User: A loop phenylalanine sits among acidic and hydrophobic side chains on my target, a DUF3781 domain-containing protein from Lactobacillaceae. How does my 70-residue minibinder meet this site?

Target: MPANPELLASIKNQVCYTDLVYQRVNKKLKVDFSRSEIEKLVQDILSDDQTTVEKQGKNYYVSGLAYSTRLTINSFNFRLIAADRL

Starting binder: MSLFERAMRELERQMREVVRKNPHSPLAVFYYNIFKERLRRARGMGGKAEEAMREIMRKAREFFRDLLAQ

Backbone model:
Amino acid sequence: MPANPELLASIKNQVCYTDLVYQRVNKKLKVDFSRSEIEKLVQDILSDDQTTVEKQGKNYYVSGLAYSTRLTINSFNFRLIAADRL
Amino acid sequence: MSLFERAMRELERQMREVVRKNPHSPLAVFYYNIFKERLRRARGMGGKAEEAMREIMRKAREFFRDLLAQ
């Protein structure tokens, strides 16, 4: 997968969160982070040199290899949908 | 040396061990900063500070152990 720094920067600037996604992230990654800590993790993944992005259907799938984490982000409204361990 | 100071030194050692194994591990630094801030907050909890710091370090040891196992 080629890196796409312009797309990642766009996602980084627009990603947003619903109230329920924070508990989903904590559950899926088996961590116990505050809301601000989760948002920092997402921002750090989107900023990392090793991170790649692919659009499949309505979603961006962001592979943060250095963080062992994949983010699913809706490509229309930029809502974080899920975080999964790679 | 205080409990806080011992905990901070342990966090630093654990972060350094992961970085030594994987020098480009941003997750080790991310965890270190999370637990450092939690310890700083717990220090301000008065009579509950020691219990809180011990629990923070128990969790931190689990996370760093898991990172080293990867």

Reply: The structures and binding effects described here are all computed, not measured. That phenylalanine is target Phe33, and Phe30, Tyr31 and Ile34 from the binder's second helix gather around it. On the same helix, Pro26 rests against target Ala66 and Tyr67, while Arg38 pairs with target Glu37. Each round is compared with the parent sequence, meaning the best design so far.

User: What does the swap P26G do?

Reply: Predicted binding is greatly improved, and Gly26 enters the parent sequence. Proline's packing against target Ala66 and Tyr67 gives way to backbone hydrogen bonds from binder Gly26 and Leu27 to Ala66. Glycine has the amide hydrogen that proline lacks, and its small size probably lets the backbones approach closely.

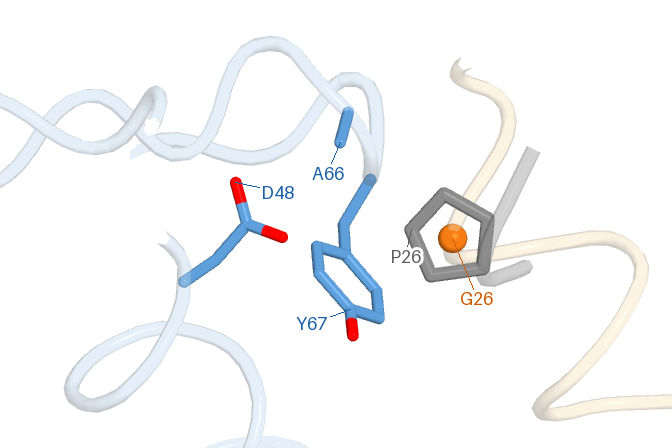
P26G beside target Asp48, Ala66 and Tyr67, with the old side chain gray, the new residue orange and the target blue. Throughout, dashed lines are the polar contacts of just the one model drawn; only those that persist from model to model count as bonds in the text.

User: What about F30N/I34N/K59N?

Reply: Predicted binding is greatly reduced, and the binder cannot be placed reliably. In the parent sequence, Phe30 lies against target Phe33, Lys40 and Leu41, Ile34 meets target Glu37, and Lys59 grazes target Asp32. Losing two hydrophobic side chains is a plausible cause, though the swaps are not separated.

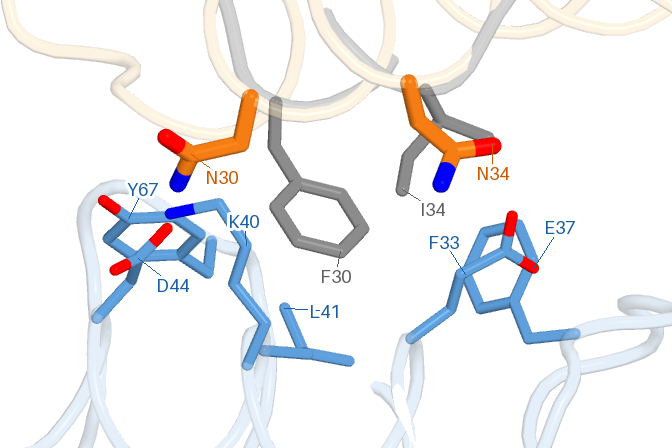
F30N and I34N, overlaid on the earlier pose, near target Phe33, Glu37, Lys40 and Leu41.

User: And L27F/K48P/K59R?

Reply: This combination reduces predicted binding. Binder Phe27 keeps leucine's contact with target Tyr67 and adds Leu41, but loses the backbone bond to Ala66. Binder Arg59 gains a salt bridge to target Asp32, while position 48 stays off the interface. New contacts evidently do not guarantee a gain, and no single swap can be blamed.

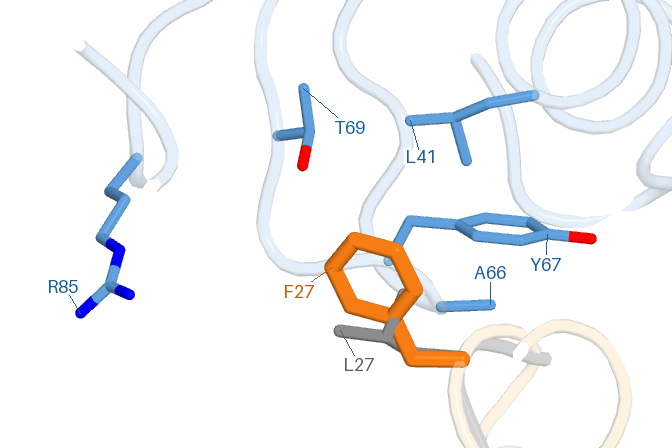
L27F among target Leu41, Ala66 and Tyr67.

User: How does L67A fare?

Reply: Predicted binding is essentially unchanged, so the parent sequence keeps Leu67. Neither side chain at this third-helix position makes a lasting contact with the target.

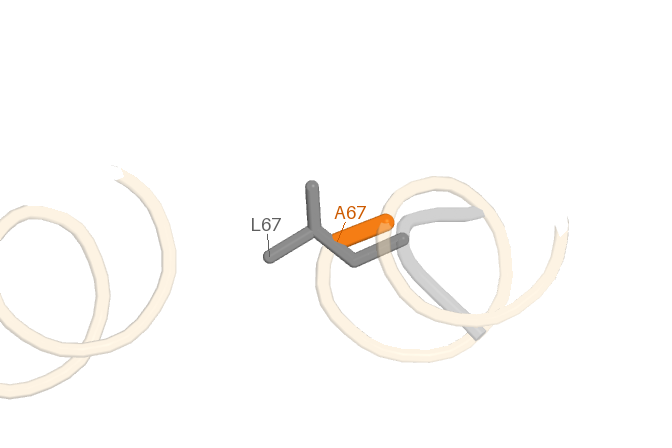
L67A, with no target residue near enough to draw.

User: What happens with A28E?

Reply: It improves predicted binding and is carried forward. Alanine has no steady partner, whereas binder Glu28 reaches from the second helix to form a salt bridge with target Arg85. The binder's His24 also gains contacts with target Leu65, Ala66 and Ser68, although its Leu27 and Phe63 give some up. The charge pair probably helps anchor this end of the helix.

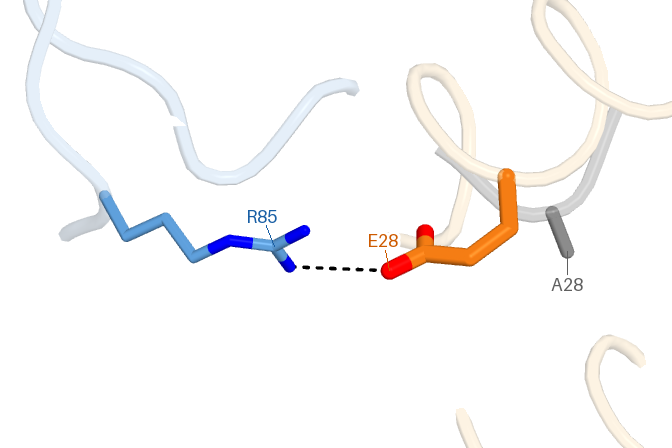
A28E and target Arg85, with the old binder overlaid on the new pose.

User: What does F30M do?

Reply: Predicted binding is sharply reduced. Binder Phe30 now spans target Phe33, Glu37, Lys40 and Leu41, and methionine retains only Leu41. A broad ring seems to cover this surface, including the carbon stems of the charged residues, better than a flexible chain.

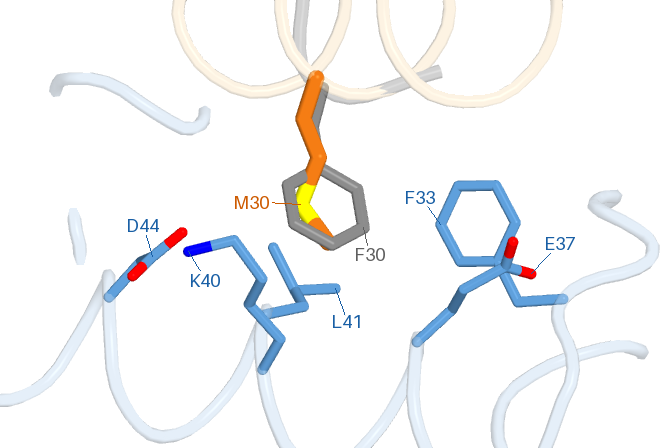
F30M facing target Phe33, Glu37, Lys40 and Leu41.

User: And H24F?

Reply: This leaves predicted binding about the same, and His24 stays. Both residues in this binder loop lean on target Leu65 and Ala66 and hydrogen-bond to Ser68. That bond uses the binder's backbone, which may explain the tolerance.

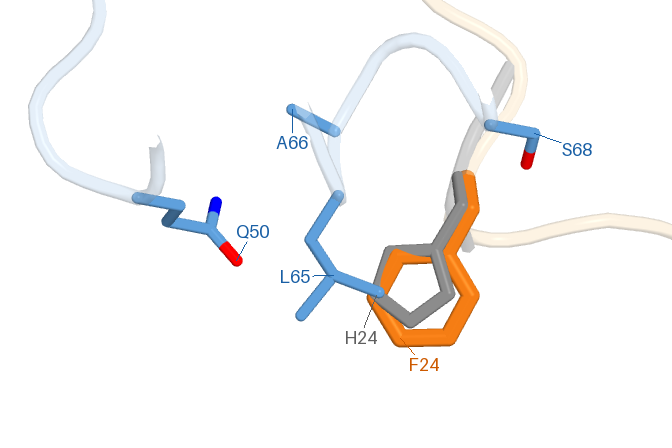
H24F beside target Leu65, Ala66 and Ser68.

User: What comes of I34K?

Reply: A large reduction in predicted binding follows. Binder Ile34 touches target Phe33 and Glu37, but lysine keeps only Glu37 and forms no salt bridge with it. Hydrophobic contact with the ring appears more useful here than a positive charge.

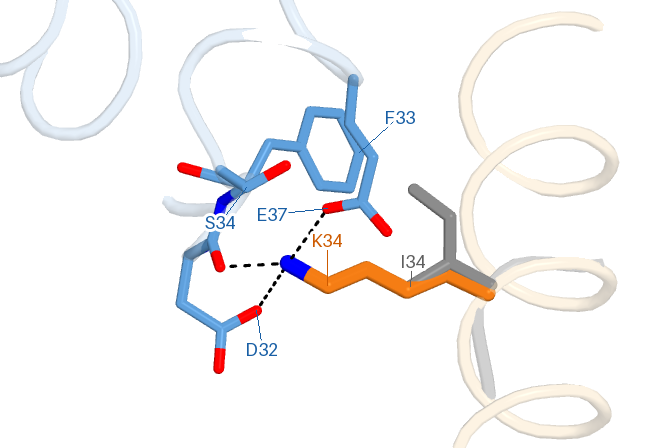
I34K near target Asp32, Phe33 and Glu37.

User: How about R38K?

Reply: Predicted binding is reduced. Binder Arg38 forms salt bridges with target Asp32 and Glu37 and hydrogen-bonds to the Asp32 backbone, whereas lysine only brushes Glu37. The charge is the same, so the difference probably lies in arginine's forked tip, which can engage several partners at once.

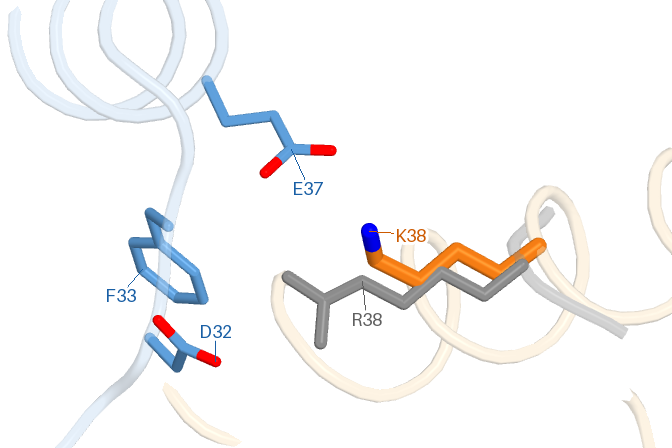
R38K with target Asp32, Phe33 and Glu37.

User: What does G26S give?

Reply: It greatly reduces predicted binding. Serine keeps the backbone bond to target Ala66 and adds packing on Ala66 and Tyr67, but binder His24 loses its hold on target Leu65, Ala66 and Ser68. Even a small side chain may alter how the neighboring loop sits.

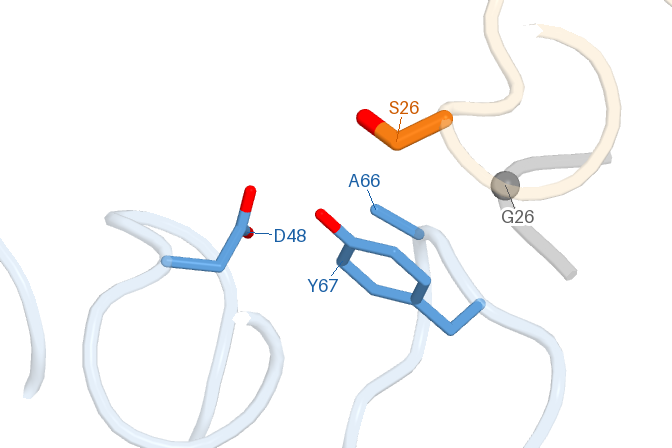
G26S next to target Asp48, Ala66 and Tyr67.

User: And F30I?

Reply: Predicted binding is much reduced, with no dependable bound structure to inspect. Isoleucine is hydrophobic, but its short, branched shape presumably cannot replace the ring's reach from target Phe33 to Leu41.

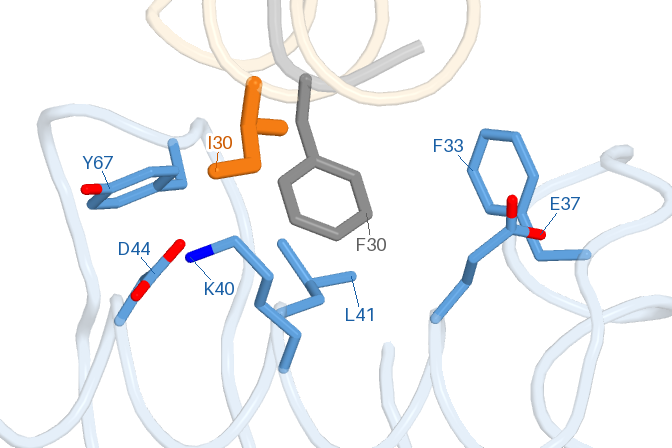
F30I near target Phe33, Glu37, Lys40 and Leu41.

User: What is the effect of I34F?

Reply: The swap strongly reduces predicted binding. Phenylalanine keeps isoleucine's contacts with target Phe33 and Glu37 and adds Asp32. However, binder Arg38 loses its salt bridge to that glutamate, and binder Tyr31 and Leu27 lose some packing. The extra bulk seems to disturb its neighbors.

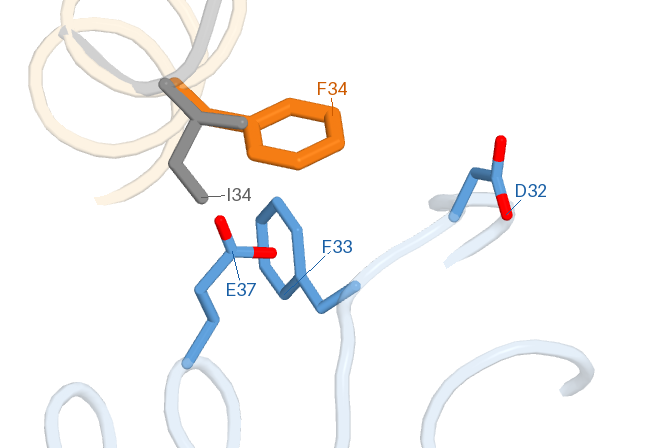
I34F against target Asp32, Phe33 and Glu37.

User: What about A7Y/M15Y/F30M?

Reply: Together they greatly reduce predicted binding. The first-helix positions 7 and 15 make no stable target contact before or after. Binder Met30 touches target Phe33, Leu41 and Tyr67 but misses Glu37 and Lys40. The binder shifts, and its Ser25 and Gly26 lose their backbone bonds to target Ala66. F30M is costly alone, so it may be enough to explain this.

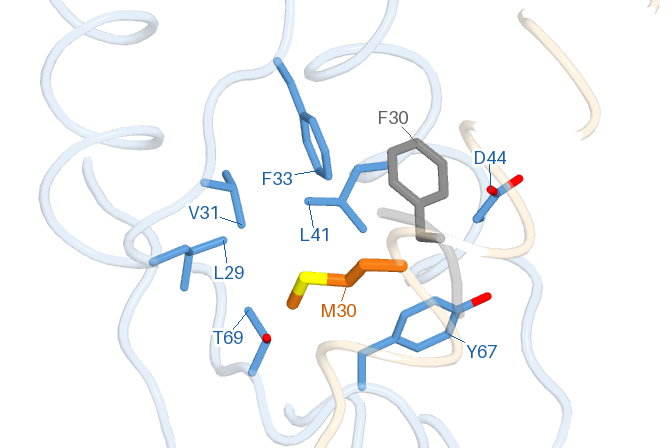
F30M among target Phe33, Leu41 and Tyr67.

User: How does G26E turn out?

Reply: Predicted binding is severely reduced. The backbone bond to target Ala66 survives, but glutamate brings its negative charge close to target Asp48, and binder His24 loses its contacts. Proline, serine and glutamate all press on target Ala66 and Tyr67, suggesting that bulk is the shared problem, with repulsion perhaps adding to it.

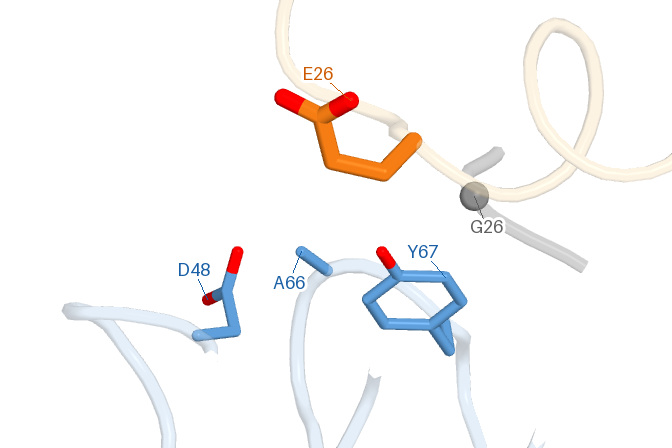
G26E beside target Asp48, Ala66 and Tyr67.

User: And L27W?

Reply: Here predicted binding is greatly reduced. Binder Leu27 nestles among target Leu29, Phe33, Leu41 and Arg85. Tryptophan trades Leu29 and Arg85 for packing on target Tyr67 and a hydrogen bond to its backbone, while binder His24 comes away. The large ring probably fits this spot poorly.

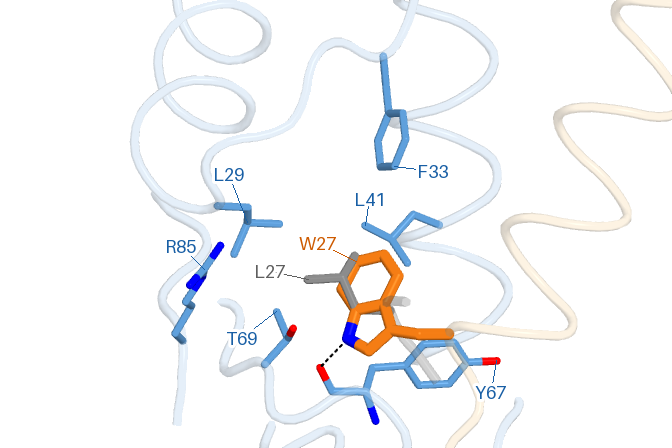
L27W among target Leu29, Phe33, Leu41, Tyr67 and Arg85.

User: What does E28M do?

Reply: It reduces predicted binding by a wide margin. Methionine only skims target Arg85, so the salt bridge disappears, and binder His24 and Ser25 lose contacts with target Ala66. Since glutamate outperforms both alanine and methionine, charge appears to matter more than length.

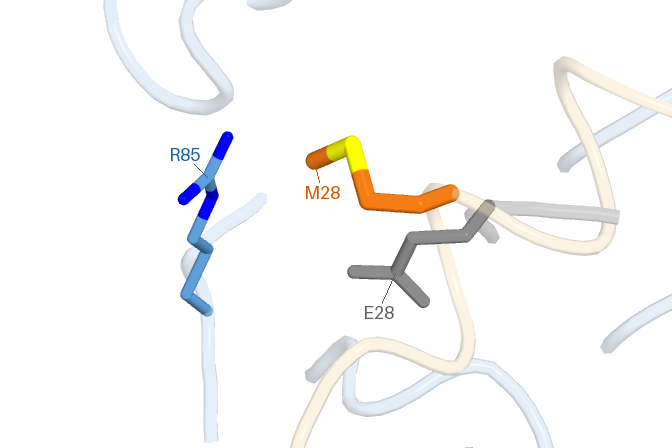
E28M opposite target Arg85.

User: What happens with N22L/S25P/E37R?

Reply: Predicted binding is improved, and all three swaps join the parent sequence. Binder Glu37 sits near the target's own Glu37, and arginine removes that like-charge pairing without gaining a steady partner. In the binder loop, Pro25 gives up serine's backbone bond to target Ala66 for a glancing touch, and position 22 remains out of contact. Less repulsion or a stiffer loop could be responsible, but this round cannot assign credit.

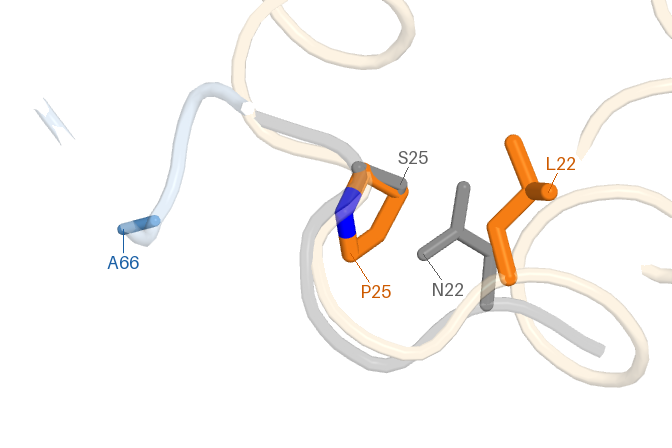
S25P and N22L, shown with target Ala66.

User: How about F30L?

Reply: Predicted binding is heavily reduced, and no trustworthy pose emerges. Leucine apparently cannot reproduce the flat ring's coverage of target Phe33, Glu37, Lys40 and Leu41, echoing methionine and isoleucine.

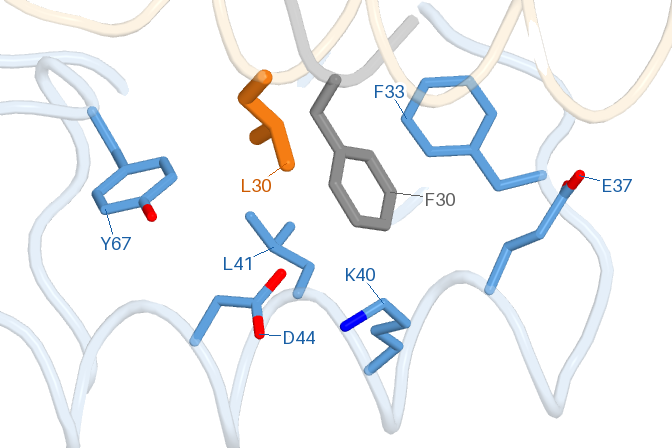
F30L near target Phe33, Glu37, Lys40 and Leu41.

User: And F30M/I34F/D66R?

Reply: These greatly reduce predicted binding and leave the binder's placement uncertain. Binder Phe30 and Ile34 normally share target Phe33 and Glu37, and each of their swaps is harmful alone, which probably accounts for the result. Binder Asp66 has no regular target contact, and its swap's own effect is unknown.

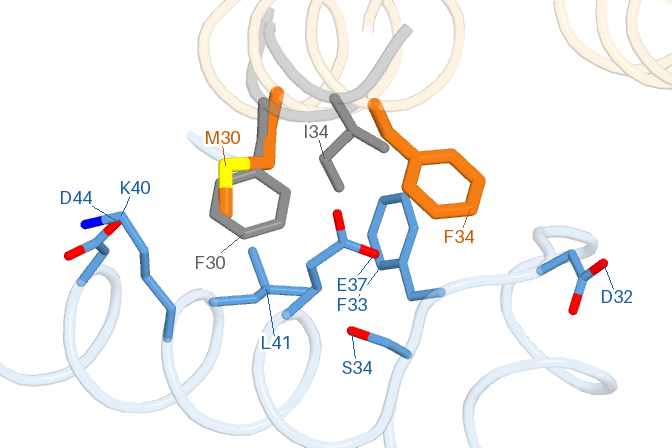
F30M and I34F near target Phe33, Glu37, Lys40 and Leu41.

User: Which design comes out best overall?

Reply: The one carrying N22L/S25P/P26G/A28E/E37R. Its predicted binding is greatly improved over the start, and its interface is modelled with confidence.

Final binder: MSLFERAMRELERQMREVVRKLPHPGLEVFYYNIFKRRLRRARGMGGKAEEAMREIMRKAREFFRDLLAQ

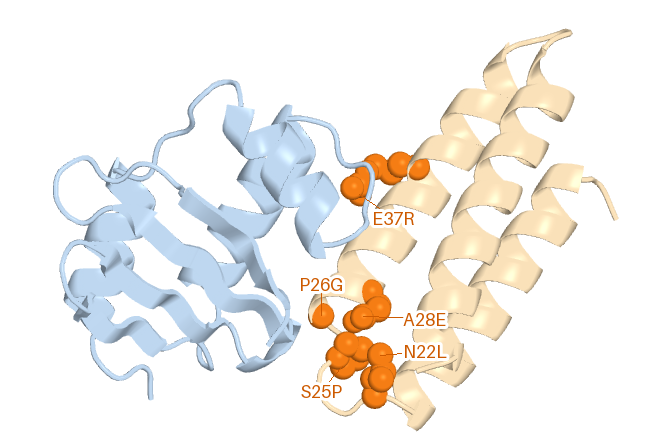
The final complex, with the target pale blue, the binder pale orange and side chains that differ from the start as orange spheres.

User: What does this target want from a binder?

Reply: The predictions favor a closely fitted hydrophobic cluster around target Phe33: an aromatic ring at binder position 30 and medium-sized aliphatic side chains at 27 and 34. Binder Tyr31 joins them, though it is never varied. Alongside, they favor glycine at 26 for a close backbone approach to target Ala66, glutamate at 28 for target Arg85, and arginine at 38 for target Asp32 and Glu37. Binder position 24 accepts histidine or phenylalanine.

They disfavor non-aromatic replacements for Phe30, large rings at 27 or 34, lysine at 34 or 38, a side chain at 26, and a neutral residue at 28. Less certainly, they also favor keeping the binder's negative charge away from target Glu37.